Side-chain replacements in a nanobody against an MmcQ-like protein

The surface this nanobody covers, on an MmcQ-like protein from Bacteroidota, is built mostly from helices, with a few loop residues alongside. It combines leucines and aromatic side chains with a good many charged groups, both acidic and basic.

The target sequence is: MDIESLREYCLSFPQTSECFPFDETTLVFKVAGKMFLYTDISNSTETWANVKCDPELAIELREKYPTVLPGYHANKKYWNTIQYSRVKDSLFKEWIRHSYLEVIKKLPRIQQEKILHQFEEMDNKK

The starting binder, a 123-residue VHH, is: QVQLQESGGGLVQPGGSLRLSCAASGFRFSLYTMNWVRQAPGEGREWVSSINVDGDLTYYADSVKGRFTIARDNVKNTLYLLMDSLKSDDTAVYYCARSQIYGIRDPAHFDSWGQGTQVTVSS

Predicted structure:
Amino acid sequence: MDIESLREYCLSFPQTSECFPFDETTLVFKVAGKMFLYTDISNSTETWANVKCDPELAIELREKYPTVLPGYHANKKYWNTIQYSRVKDSLFKEWIRHSYLEVIKKLPRIQQEKILHQFEEMDNKK
Amino acid sequence: QVQLQESGGGLVQPGGSLRLSCAASGFRFSLYTMNWVRQAPGEGREWVSSINVDGDLTYYADSVKGRFTIARDNVKNTLYLLMDSLKSDDTAVYYCARSQIYGIRDPAHFDSWGQGTQVTVSS
């Protein structure tokens, strides 16, 4: 998966946005104003992205996949670094989706239900 | 409240076929990875198969690959396991189980379970 495909996939989810809140090279994707993926766009050959993960499952994924590392410049309890040019696209998309849903869990219940309802509507259009 | 209910088990002869179903309710089924796990008498739980949220990514334990097919219907909130070429070694209680992320096969990390359905393969 290249950076343009990553961008398109992240922005396909409800209530997502992109920004550069830290510097000119750290691209951040947010849902309802909260980060769920960030990546360095300055290196097109060594591609990595930080994604959020359930803490227990984050450890399990690191043990099973050499492309999954403890979060680089992130809270290692909740974040994994994915070398996504070395991961099958369908599998990486599953981990992006998990990150998005993990962030939504911490939103107010009414906002969670609104976002999840929009998400189900998109699935029905497929 | 999360509910998973398996059905379709039974007695079948070696070489026979069965189709298991798992009806899901109390959660947004289309947002979760689904799994089949089995437990033979006197043994631990063995992961059998997983399917991602969209149903386009599946994988199987080596012991069942080529004989079993996992599928899901996100409109009917139902998970399936189509079992062909059944052997005596397939005799077990079969559970459907929910997980939050694709790529983990350890049953210890599955967060919701059905009650199970018995599959018995004998002559």

Residues are numbered sequentially along each chain, without an antibody numbering scheme. Nothing here comes from an assay: the structures and all effects on binding are computed predictions. Each mutant is made from the best design so far, called the reference, and compared with it.

In the starting complex, the binder's CDR1 lies against target Leu116, Phe119 and Glu120, its CDR2 against target Ser90, Glu94 and Arg97, and its CDR3 across a largely hydrophobic patch that includes target Leu57, Leu61 and Trp95.

1. The binder carrying D54E, in CDR2, is predicted to underperform the reference in binding the target. Binder Asp54 forms a salt bridge with target Lys126 while lying near the like-charged target Asp123. Glutamate keeps the charge but adds a methylene, and the mutant cannot be placed reliably on the target. The longer reach may suit this mix of charges less well, so Asp54 stays.

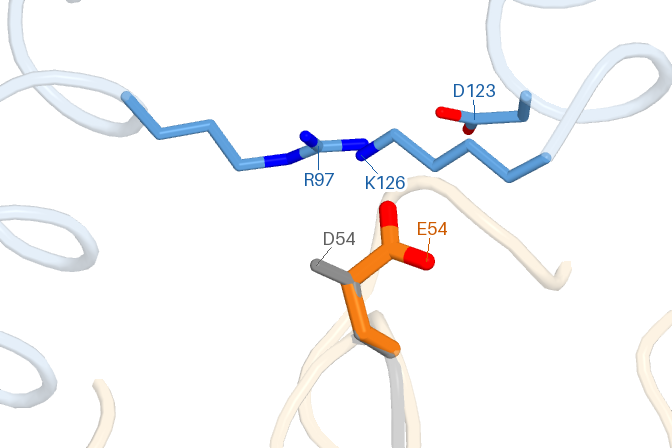
D54E is laid onto the earlier design's pose, with the old side chain gray, the new one orange, and target Arg97, Asp123 and Lys126 blue. These views use one predicted model apiece and draw its polar contacts as dashes; the text follows the consensus of the predictions, so the two can differ.

2. With Q100K, in CDR3, the binder is expected to hold the target less firmly. The neutral amide of binder Gln100 hydrogen-bonds to target Lys105. A lysine cannot accept that bond and would bring two positive charges together. This is a plausible cause, although the modelled complex is too uncertain to confirm it.

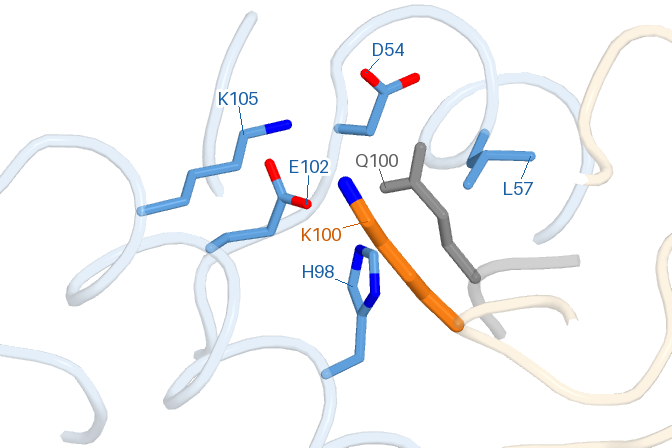
Q100K is shown with target Leu57, His98, Glu102 and Lys105.

3. Should L57A be made in CDR2, recognition of the target is predicted to deteriorate. The binder's own Leu57 rests against target Ser90. Alanine cuts the side chain back to a methyl group, and no dependable binding arrangement emerges. The replacement probably gives up contact and offers nothing in return.

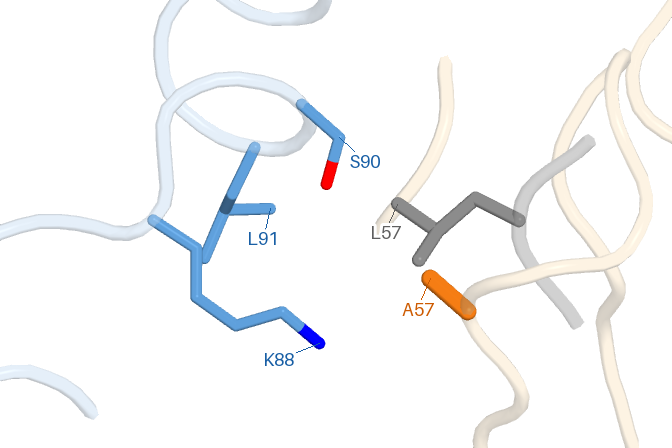
Binder L57A appears beside target Lys88, Ser90 and Leu91.

4. The G103I mutant, altered in CDR3, falls short of the reference in computed binding. Binder Gly103 makes a backbone hydrogen bond with target Tyr65, so the main chain itself comes close to the target here. A bulky, β-branched isoleucine could obstruct that approach or distort the loop, though where this mutant sits remains unclear.

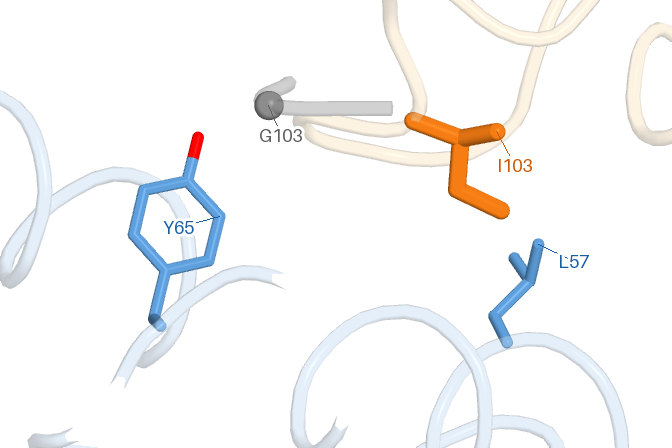
G103I is superimposed on the earlier design's pose, with target Leu57 and Tyr65.

5. With V53H, in CDR2, the binder has a weaker predicted hold on the target. Binder Val53 lies against target Arg97, whereas the histidine's contacts cannot be assigned with confidence. An imidazole ring is larger than valine and quite different in shape, and it may not fit the same space.

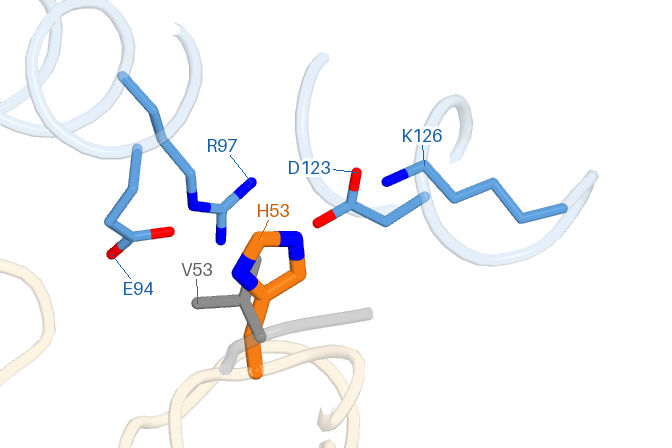
V53H is drawn with target Glu94, Arg97, Asp123 and Lys126.

6. Should S30G be made in CDR1, recognition is expected to continue essentially unaltered. Binder Ser30 only grazes target Arg97, Glu120 and Asp123, and glycine makes no lasting contact. The serine side chain seems to contribute little in this setting. The starting design remains the reference.

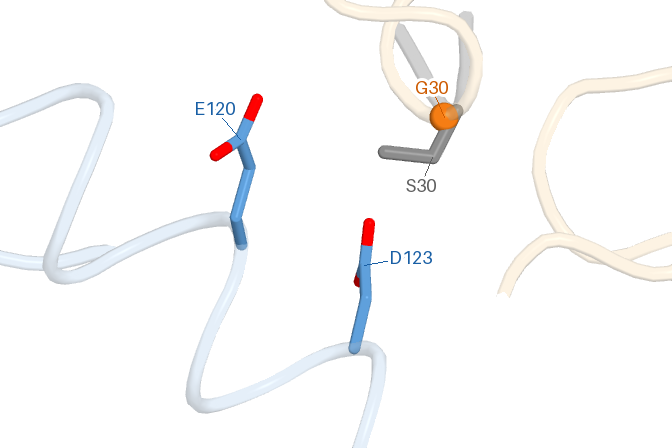
S30G is shown near target Glu120 and Asp123.

7. The binder carrying R105P, in CDR3, is predicted to outperform the reference. Binder Arg105 just brushes target Lys64, and so does the proline, so the contacts do not explain the gain. Proline restricts the backbone and might steady the loop, and removing a positive charge near a lysine might also help. This mutant becomes the reference.

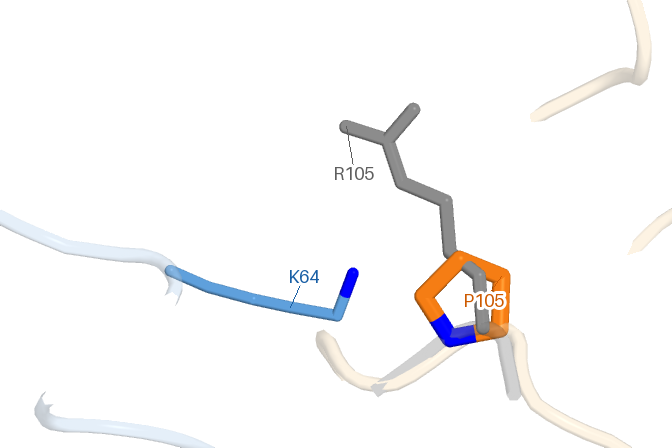
R105P appears next to target Lys64.

8. With G103A, the binder is expected to hold the target far less firmly. In the reference, binder Gly103 still has its backbone hydrogen bond to target Tyr65, but adding one methyl group leaves no trustworthy model of the complex. Taken with the isoleucine result, this suggests that the loop needs either glycine's small size or the backbone angles it permits. The two mutants face different references, so they do not establish that alanine is worse than isoleucine.

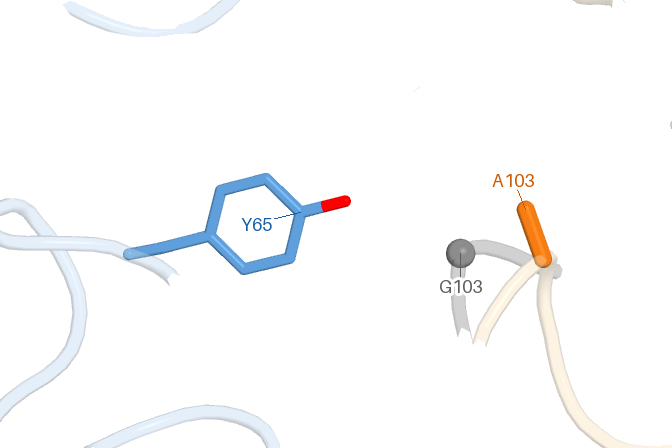
G103A is drawn with target Tyr65.

9. Should I101E be made in CDR3, predicted recognition deteriorates sharply. Binder Ile101 nestles among target Leu57, Leu61, Trp95 and His98. The glutamate mutant has no well-defined position on the target, probably because a carboxylate would have to shed water to enter this largely nonpolar site and would get little back.

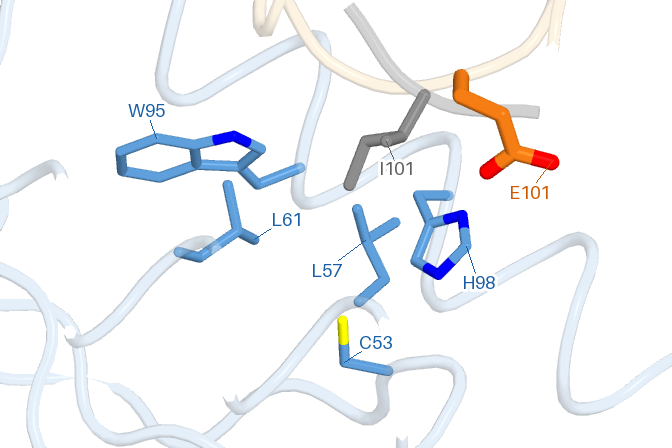
I101E is shown among target Cys53, Leu57, Leu61, Trp95 and His98.

10. The L57D mutant surpasses the reference in modelled binding. In that reference, binder Leu57 touches target Lys88, Ser90 and Leu91. Aspartate gives up the Leu91 contact but stays against Ser90, hydrogen-bonds to it and forms a salt bridge with Lys88. Alanine also shortens this side chain, with the opposite result, so the benefit likely comes from the new polar bonds. L57D joins R105P in the reference.

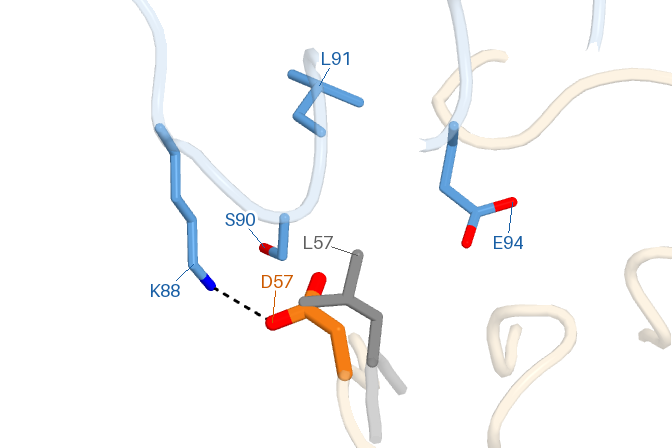
Binder L57D appears with target Lys88, Ser90, Leu91 and Glu94.

11. With D57W, the binder's computed hold on the target is much weaker. Tryptophan cannot reproduce the salt bridge from binder Asp57 to target Lys88, and it puts a large ring system where a small carboxylate bonds to target Ser90. Lost charge and added bulk may both matter, but the complex is too poorly defined to separate them.

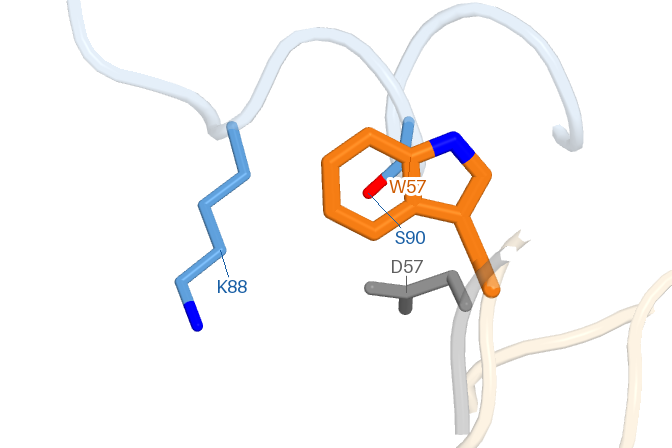
D57W is shown beside target Lys88 and Ser90.

12. Should Y102H be made in CDR3, recognition is expected to worsen. Binder Tyr102 lies against target Leu91 and Glu94 and makes a backbone hydrogen bond with target Trp95. Histidine keeps the last two contacts but loses Leu91, which suggests that the larger, more hydrophobic ring is useful. Elsewhere, binder Ser30 gains a hydrogen bond to target Asp123 and binder Gln100 loses its bond to target Lys105, so the effect may not be wholly local.

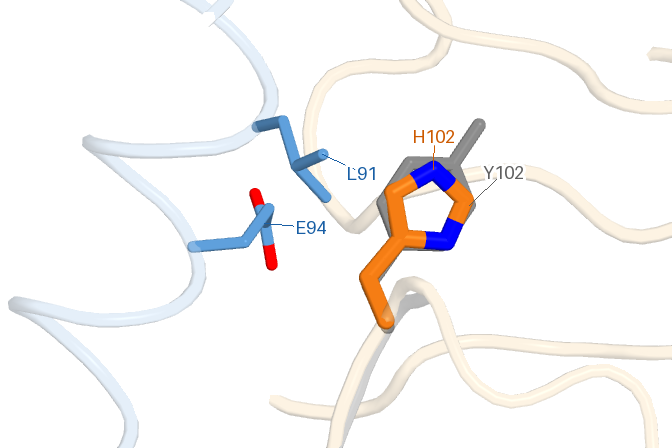
Y102H is drawn with target Leu91 and Glu94.

13. The binder carrying R28V, in CDR1, roughly matches the reference in predicted binding. Binder Arg28 forms salt bridges with target Glu113 and Glu120 and leans on target Leu116, while valine simply packs against Leu116 and Glu120. Other hydrogen bonds shift too. Binder Ser30 and the Val53 backbone gain bonds to target Asp123 and Glu94, respectively, while binder Asn52, Asp57 and Gln100 lose theirs to target Glu94, Ser90 and Lys105. Either the salt bridges are worth little, as is common in exposed positions, or the changes offset one another. Arg28 stays.

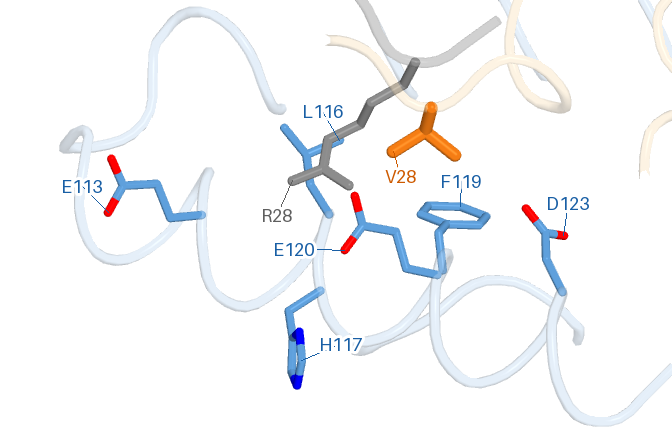
R28V appears with target Glu113, Leu116, His117, Phe119, Glu120 and Asp123.

14. With D57Y, the binder is predicted to grip the target far less firmly. The carboxylate linking binder Asp57 to target Lys88 and Ser90 is again removed, and the mutant finds no convincing placement. Tyrosine can form hydrogen bonds, but a neutral hydroxyl at the end of a large ring appears to be a poor substitute for a short acid.

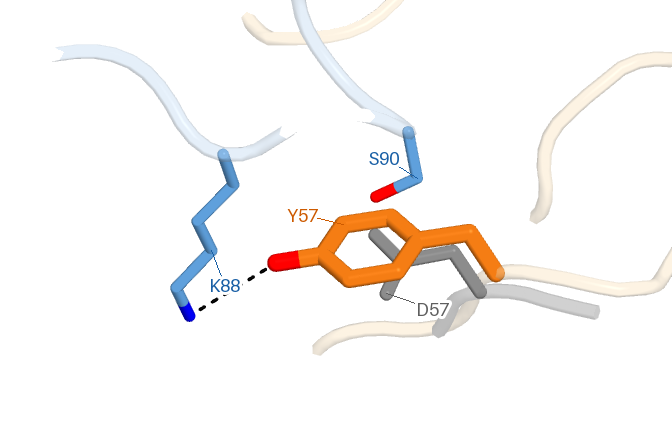
D57Y is shown with target Lys88 and Ser90.

15. Should V53T be made, recognition is predicted to improve. Binder Val53 only packs against target Arg97. Threonine lies against both target Glu94 and Arg97, hydrogen-bonds to each, and adds a backbone bond to Glu94. Unlike histidine, it brings polarity while keeping valine's shape, which probably explains their different outcomes. Elsewhere, binder Ser30 gains a hydrogen bond to target Asp123 and binder Leu31 meets target Leu101, while binder Arg28, Asp57 and Gln100 lose their polar links to target Glu113, Ser90 and Lys105, respectively. V53T is carried forward into the reference.

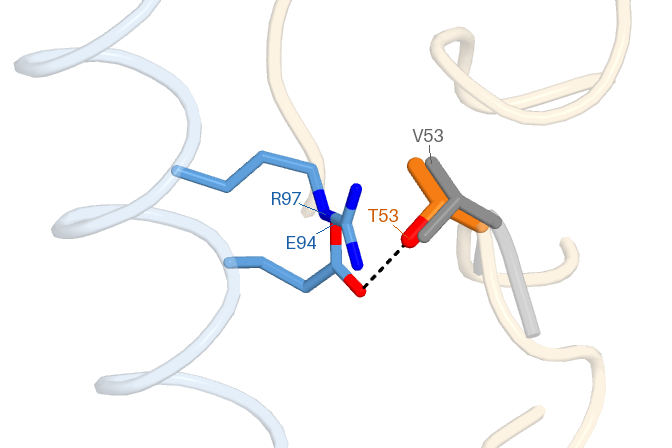
V53T is drawn beside target Glu94 and Arg97.

16. The I101N mutant falls far below the reference in computed binding. Asparagine is close to isoleucine in size, but its amide is a poor match for target Leu57, Leu61, Trp95 and His98, which surround binder Ile101. Its own contacts cannot be read reliably. Since a neutral polar residue suffers as glutamate does, the loss of hydrophobic packing is the likely common cause.

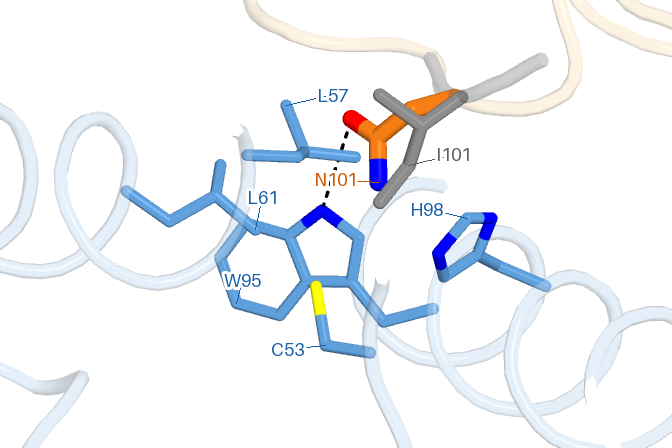
I101N appears among target Cys53, Leu57, Leu61, Trp95 and His98.

17. With D56E, in CDR2, the binder is expected to hold the target about as firmly as before. Binder Asp56 makes only glancing contact with target Ser90, and glutamate has no consistent partner. Binder Arg28, Asp57 and His109 gain polar links to target Glu113, Ser90 and Glu60, respectively, while binder Ser30 and Asp54 lose theirs to target Asp123 and Arg97. The extra methylene seems harmless at a position so loosely engaged, and Asp56 is retained.

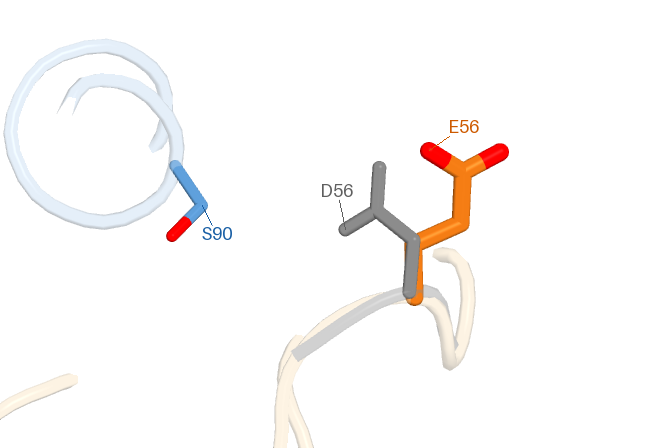
D56E is shown near target Ser90.

The best design overall carries V53T, L57D and R105P. It is predicted to bind far better than the start, and its interface is modelled with confidence.

Its sequence is: QVQLQESGGGLVQPGGSLRLSCAASGFRFSLYTMNWVRQAPGEGREWVSSINTDGDDTYYADSVKGRFTIARDNVKNTLYLLMDSLKSDDTAVYYCARSQIYGIPDPAHFDSWGQGTQVTVSS

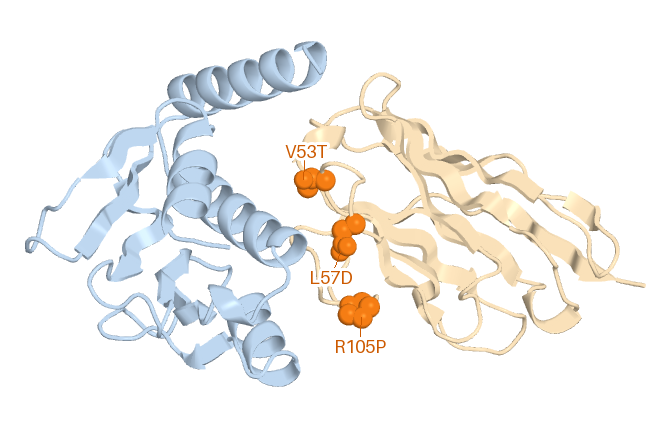
The whole final complex is shown with the target pale blue, the binder pale orange, and the side chains changed by V53T, L57D and R105P as orange spheres.

Against this target, the predictions favor a hydrophobic CDR3 working alongside a polar CDR2. In CDR3, binder position 101 calls for a nonpolar side chain such as isoleucine against target Leu57, Leu61, Trp95 and His98. Binder position 102 does better with tyrosine, which reaches target Leu91, and position 103 with glycine beside target Tyr65. Glutamine is preferred to lysine at binder position 100, and proline to arginine at 105. Binder Leu31, Asn52, Ile104 and His109 also line the interface, although no mutant tests them.

In CDR2, the predictions favor short side chains matched to their polar neighbours: binder Thr53 for target Glu94 and Arg97, binder Asp54 for target Arg97 and Lys126, and binder Asp57 for target Lys88. Binder positions 28, 30 and 56 tolerate the one replacement tried at each. The predictions argue against a polar or charged residue at binder position 101, an added side chain at 103, histidine at 53 or 102, a longer acid at 54, and either alanine or a large aromatic at 57.